Editing a minibinder against flagellar FliJ

The target was the flagellar protein FliJ from an unclassified member of the Acidobacteriota: MKDELKATLKRLERLAHIKQTYVSVAEANVKNAEGEVRQLETAETKIIGNIQNTQAEIAYLQTATGHDVQSGERYIRALELQRTLIRQSLEKANIHLEQRRKEWTEAMREQKIIEKVQERRLHQWERQDDAAGQKSQDEMSVGRFVRTRREN

The starting design was a minibinder of 94 residues: MKKKKYSPEEIESFLDFALDLLSKIIDKAYKKGLSESFPKSILEVIKILAKIIEAGSEVSEEEIKALQEGISELAVKAGGKSYREAKKEFKKKK

In silico complex, binder last:
């Protein structure tokens, strides 16, 4: 009876740790997806800057020197194509990020199931220990540290 | 065919195996930085496992099979291994 309940609490502690690690994985997946979105946004900003700089260069060459600007115009068209491809990737990355956030939210919402079961078994343990004339209090504190968060 | 009733020792051994395998699957995913979505069944496996741990010897064969199937699916997704291969790897204790 007492050994069986102790084994149950130990298994619940292991399950709580597994759940905490799962939540950490889900959080890391969100952070990775956010990083990909930021990387694509930064790449788009850089392309926009290159387009603006090339447009200014074309305007100068036409006005000050009279040189042909066809290579600059071809470069802008290439940059505009690159921007279009980045926007397509950004749309996909945002959909992926939304899916990762949904998964993380679901993981966080389910956290209390294990805590509820642990609380019920710890209470059962405390009642049995009180009836048996008080054994080690150290065994009672094992279940309590499981509720410590680990996502940080 | 009648429902099989598991002994407490058989259930405890199965629970310890399931916990070890699930822990390895999730720890591998965490360490390797797997960015693929986990199937929603991870939370279902955790729920089933909590229920079985609380029920003890009263667990049904259907619940045990559901847990085995859920764990096998996760092992395939996480490492491309079948439940049988994941069980073998776990027994090597490495």
């Amino acid at each position: 009876m007492k050994d069986e309940l102790k084994a149950t609490l130990k298994r619940l502690e292991r399950l709580a740790h597994i759940k905490q690690t799962y939540v950490s994985v889900a959080e890391a997946n969100v952070k990775n997806a956010e990083g990909e979105v930021r990387q694509l946004e930064t790449a788009e900003t850089k392309i926009i800057g290159n387009i603006q700089n090339t447009q200014a260069e074309i305007a100068y060459l036409q006005t000050a020197t009279g040189h042909d600007v066809q290579s600059g115009e071809r470069y802008i068209r290439a940059l505009e194509l690159q921007r279009t491809l980045i926007r397509q990737s950004l749309e996909k990355a945002n959909i992926h990020l939304e899916q990762r956030r949904k998964e993380w939210t679901e993981a966080m919402r389910e956290q209390k199931i294990i805590e509820k079961v642990q609380e019920r078994r710890l209470h059962q343990w405390e009642r049995q220990d009180d009836a048996a004339g008080q054994k080690s209090q150290d065994e009672m504190s094992v279940g309590r540290f499981v509720r410590t968060r680990r996502e940080n | 065919m009648k429902k099989k009733k598991y002994s407490p020792e058989e259930i405890e051994s199965f629970l310890d195996f399931a916990l070890d395998l699930l822990s390895k699957i999730i720890d591998k995913a965490y360490k390797k930085g797997l960015s693929e979505s986990f199937p929603k069944s991870i939370l279902e496996v955790i729920k089933i496992l909590a229920k079985i741990i609380e029920a003890g010897s009263e667990v049904s064969e259907e619940e045990i099979k559901a847990l085995q199937e859920g764990i096998s699916e996760l092992a395939v997704k996480a490492g491309g291994k079948s439940y049988r291969e994941a069980k073998k790897e776990f027994k090597k204790k490495k």

The site lay along FliJ's helices. The binder's first helix followed a largely hydrophobic strip of target residues, including Leu15, Ile18 and Tyr22, and formed salt bridges with target Arg11 and Arg14. Its second helix shared that strip and reached across to target Glu110, Val117 and Arg121. All structures and binding outcomes here came from computational prediction, and none was measured. Each variant was built from the best design so far, the incumbent, and compared with it.

The first variant, E54P, was predicted to improve binding. In the binder's second helix, Glu54 had formed a salt bridge with target Arg120. Proline gave that up but kept the contact with target Val117 and a backbone hydrogen bond to Arg121. Its nonpolar ring also reached target Leu12, which may have helped. This became the incumbent.

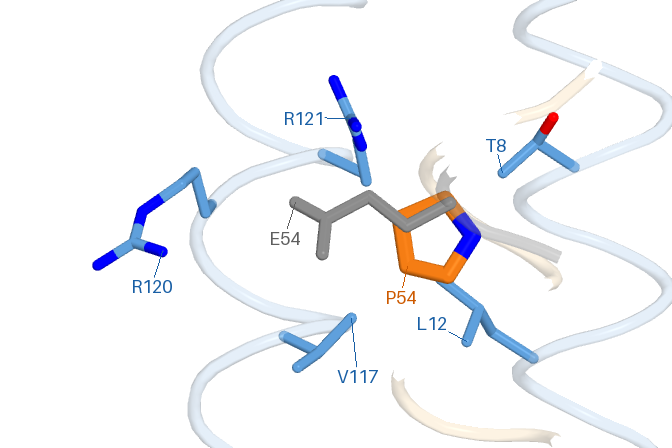
E54P near target Leu12, Val117, Arg120 and Arg121, with the old side chain gray, the new one orange and target residues blue. Throughout, dashed lines are the polar contacts of just the one model drawn; the discussion ignores those that don't recur across predictions.

Next, A50I and A55P together were expected to reduce affinity. Both second-helix alanines had only grazed FliJ. Ile50 now rested against target Ile114 and Pro55 against target Glu4, but binder Pro54 lost target Leu12, and binder Leu34 lost target Val25 and Ala28. The binder may have sat differently, though neither edit could be blamed alone. Both were dropped.

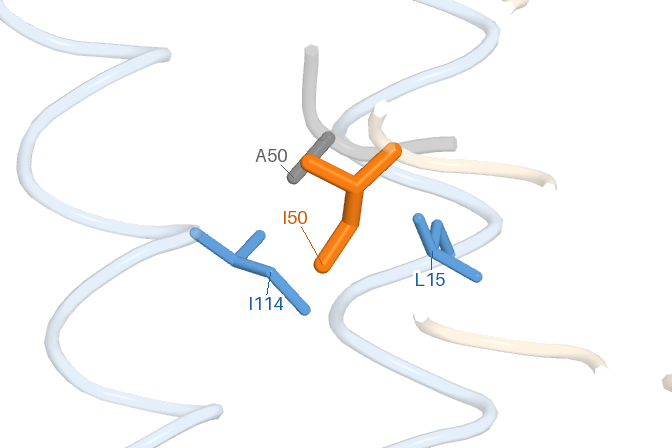
A50I with target Leu15 and Ile114.

E36T, early in the second helix, left predicted binding about the same. Glutamate had brushed target Asn29, and threonine merely brushed target Arg100, so there was probably little to gain or lose. The incumbent stayed.

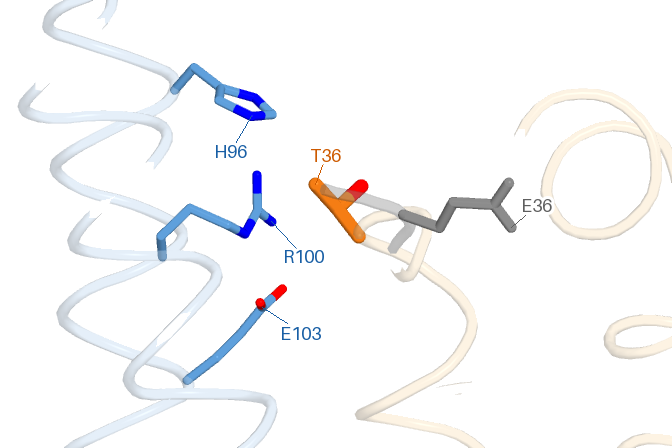
E36T with target His96, Arg100 and Glu103, the old binder overlaid on the new pose.

For A50Q, the expected affinity was essentially unchanged. Reaching farther than alanine, glutamine hydrogen-bonded to target Lys19 and the backbone of Ile114, and lay against Ile113 and Ile114. Binder Pro54, however, lost target Val117, perhaps offsetting the gain. The edit was set aside.

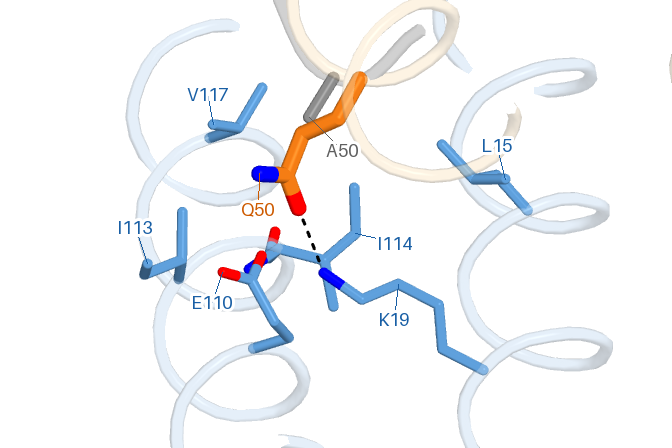
A50Q among target Leu15, Lys19, Ile113, Ile114 and Val117.

Pairing D20E with K47A made no real difference to predicted binding. In the first helix, the longer Glu20 preserved the salt bridge to target Arg14. In the second, Ala47 gave up lysine's bridge to target Glu110. That bridge seemed dispensable, unless the two edits cancelled out. Neither was kept.

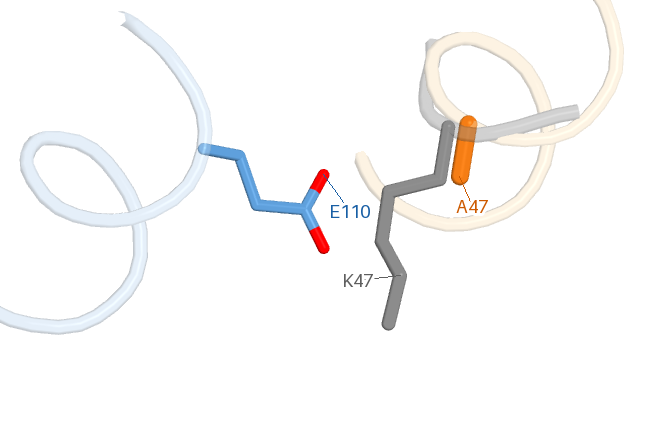
K47A with target Glu110.

F38L and K47R, both in the second helix, were expected to leave affinity where it was. Leucine touched target Tyr22 and Val25 as phenylalanine had, and arginine bridged to target Glu106 as well as Glu110. With the previous variant, this suggested that ion pairs at binder position 47 counted for little, perhaps because water competes for such charges. The incumbent held.

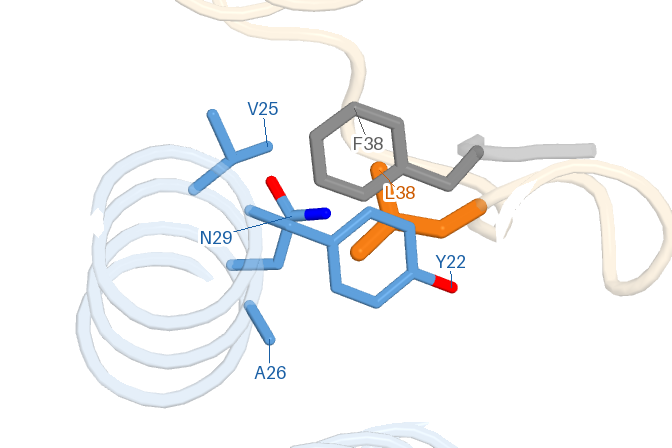
F38L beside target Tyr22, Val25, Ala26 and Asn29.

The variant combining D20N and L49V was predicted to impair binding. Neutral Asn20 offered target Arg14 a hydrogen bond in place of a salt bridge, while the smaller Val49, in the second helix, still touched target Leu15. Losing the charge was a plausible cause, but binder Leu34 and Pro54 also lost contacts, and the edits were never separated. Both were discarded.

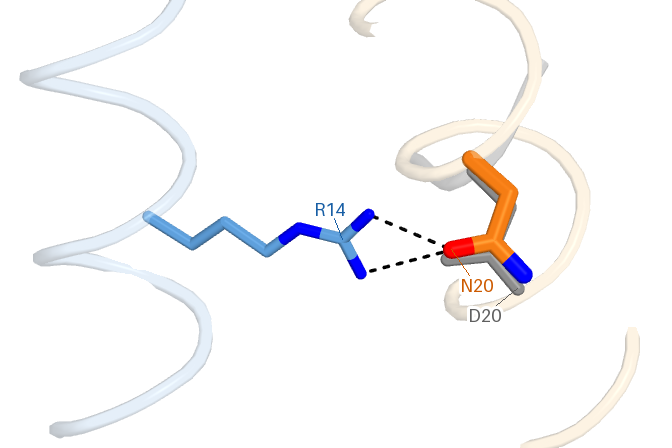
D20N with target Arg14.

With E36D, predicted binding hardly moved. The shorter acid had no lasting contact with FliJ, where glutamate had only skimmed target Asn29. This again suggested a peripheral position, and the edit was not retained.

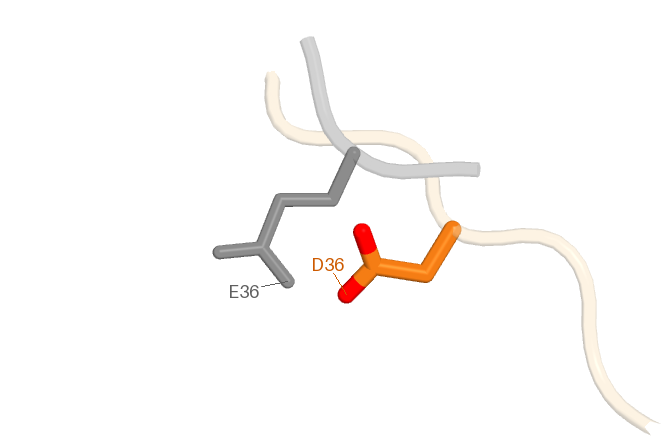
E36D, with no target residue near enough to be drawn.

E12Y, in the first helix, had no appreciable effect on expected affinity. Tyrosine lay against target Arg11, as glutamate had, and added packing and a hydrogen bond with target Glu4. Meanwhile binder Leu15 lost its contact with target Arg11, so one interaction may have been traded for another. The incumbent remained.

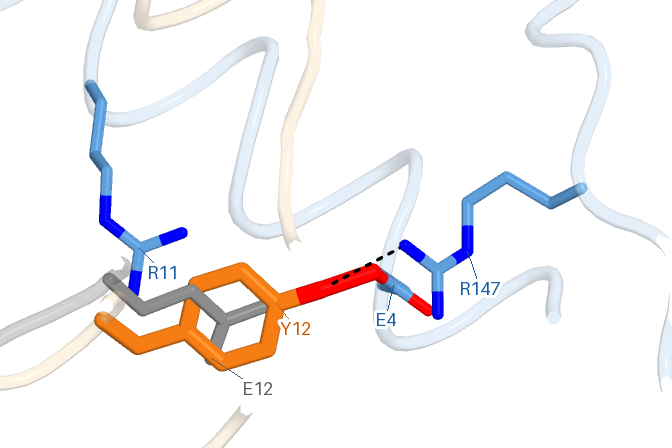
E12Y with target Glu4, Arg11 and Arg147.

At the same position, E12T was predicted to leave binding unchanged. The small, uncharged threonine still rested on target Arg11, and no other contact shifted. That contact apparently needed no negative charge. The edit was not taken forward.

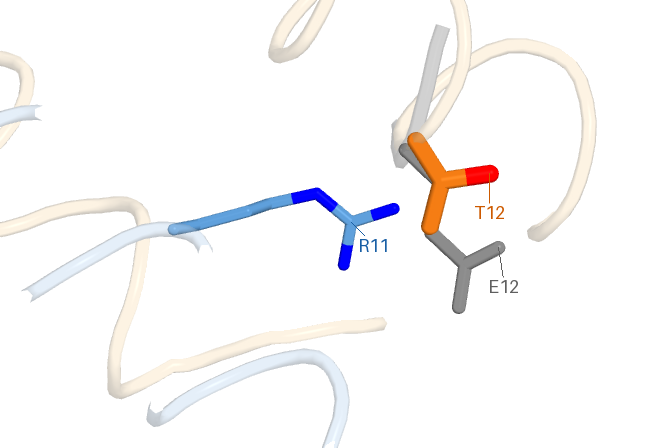
E12T with target Arg11.

Then came L22F, which was predicted to diminish binding. Like leucine, phenylalanine at this first-helix position lay against target Ile18. Farther along, however, binder Phe38 lost target Tyr22 and Val25, while binder Pro39 came into contact with target Tyr22 and Glu103. The larger ring seemed to fit only by rearranging the interface, and Leu22 stayed.

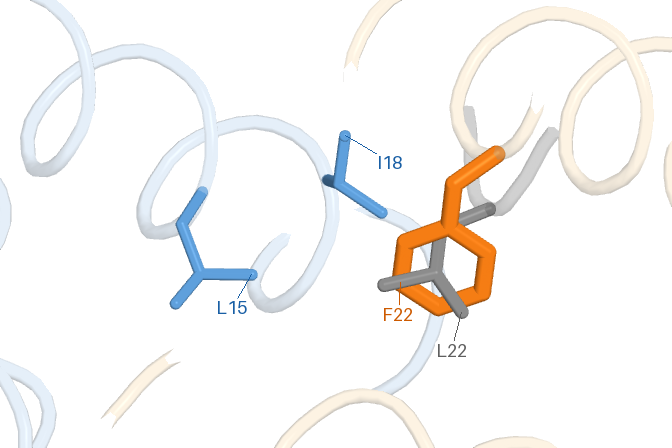
L22F with target Leu15 and Ile18.

A variant carrying S35E and I42V was expected to bind about as well as the incumbent. In the binder's loop, Ser35 had lightly touched target Asn29 and Asn32, and glutamate found no stable partner. In the second helix, valine kept isoleucine's contact with target Tyr22 despite being a carbon smaller. Neither edit was adopted.

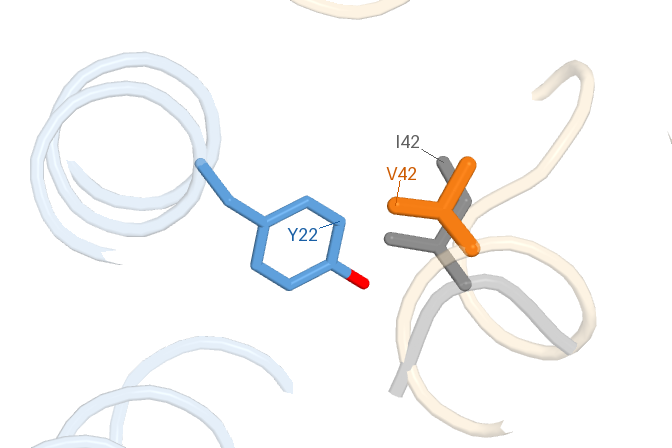
I42V with target Tyr22.

E12D brought no clear change in predicted affinity. Aspartate kept the packing against target Arg11 and added a salt bridge to it. Binder Asp16 already paired with that arginine, which may have limited the value of another acid. Glu12 was retained.

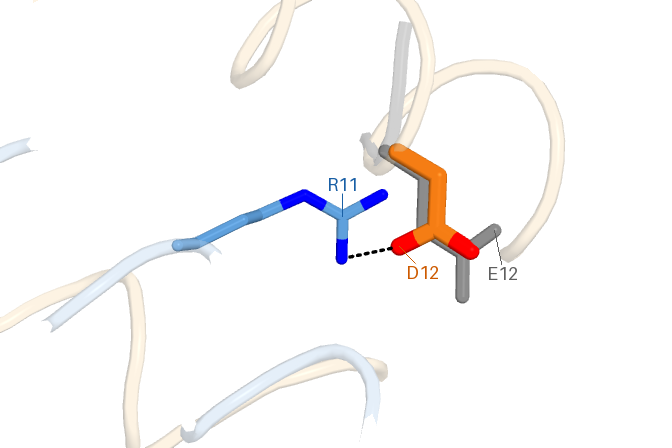
E12D with target Arg11.

L22W was predicted to impair binding severely. Leucine had sat against target Ile18, but with tryptophan the binder could not be placed reliably on FliJ, so there were no new contacts to interpret. Taken with L22F, the result suggested a space too tight for aromatic rings, with the bigger ring costing more. The edit was rejected.

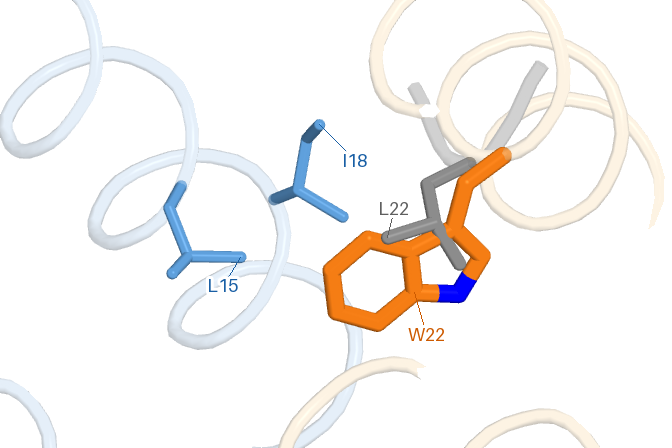
L22W with target Leu15 and Ile18.

P39M, in the second helix, was expected to enhance affinity. Proline had made no consistent contact in the incumbent. Methionine lay across target Tyr22, Val25 and Ala26, with a backbone hydrogen bond to Tyr22. Nearby contacts shifted too: binder Ala29 reached target Val25 as binder Tyr30 left it, and binder Lys32 gained a backbone hydrogen bond to target Asn32. A long, flexible, nonpolar side chain probably suited this hydrophobic patch, though removing proline's constraint on the backbone may also have helped. This variant, carrying E54P and P39M, became the incumbent.

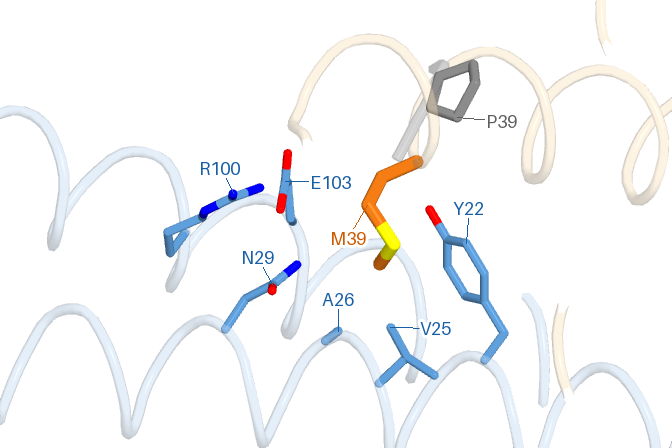
P39M with target Tyr22, Val25, Ala26 and Glu103.

Made on that design, A50Q with P54E was predicted to boost binding. Where Ala50 had scarcely reached target Leu15 and Ile114, glutamine packed against both and hydrogen-bonded to target Lys19. The restored Glu54 lost proline's contact with target Leu12 but kept Val117 and the backbone hydrogen bond to Arg121. Elsewhere, binder Leu43 lost target Glu110, and binder Leu49 lost target Leu15. Earlier, A50Q alone had been neutral and proline had beaten glutamate at position 54, so the value of these edits appeared to depend on each other or on Met39. Neither could take the credit alone, and both were kept.

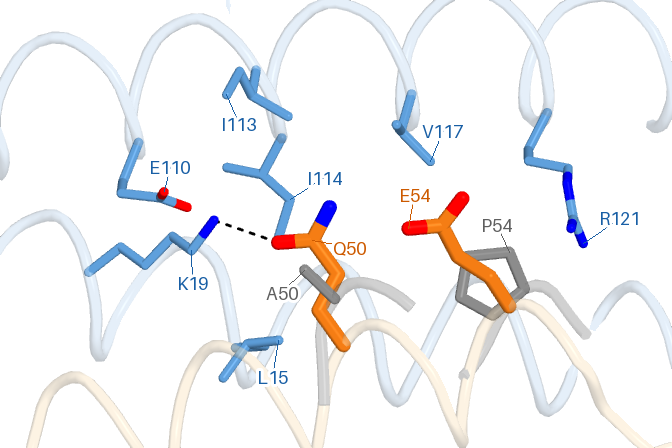
P54E and A50Q with target Leu15, Lys19, Ile114, Val117 and Arg121.

That variant was the best overall. It differed from the start only by P39M and A50Q, yet it was predicted to bind far better, with a confidently modelled interface.

Its sequence was: MKKKKYSPEEIESFLDFALDLLSKIIDKAYKKGLSESFMKSILEVIKILQKIIEAGSEVSEEEIKALQEGISELAVKAGGKSYREAKKEFKKKK

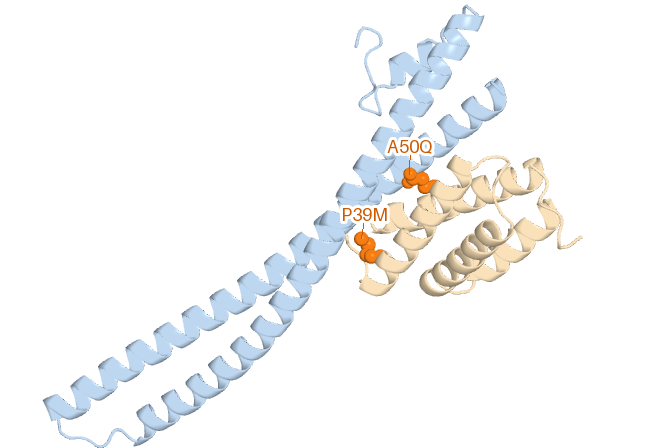
The whole final complex, with FliJ pale blue, the binder pale orange and the side chains that differ from the start as orange spheres.

So what did FliJ want from a binder? The predictions favored nonpolar cover for target Leu15, Ile18, Tyr22 and Val25, supplied by binder Leu19, Leu22, Ile26, Ile42, Leu43 and Ile46, and extended by a flexible methionine at 39. Beside that strip, the best design had acids at binder positions 16 and 20 facing target Arg11 and Arg14. At 50, glutamine could both pack and hydrogen-bond to target Lys19, and it was favored in the company of Met39 and Glu54.

Binder positions 12, 36 and 47 tolerated different side chains without predicted gain, and smaller hydrophobic residues were accepted at 38 and 42. The predictions argued most clearly against aromatic bulk at 22. Less certainly, because the edits came in pairs, they disfavored neutralizing 20 while shortening 49, and placing isoleucine at 50 alongside proline at 55.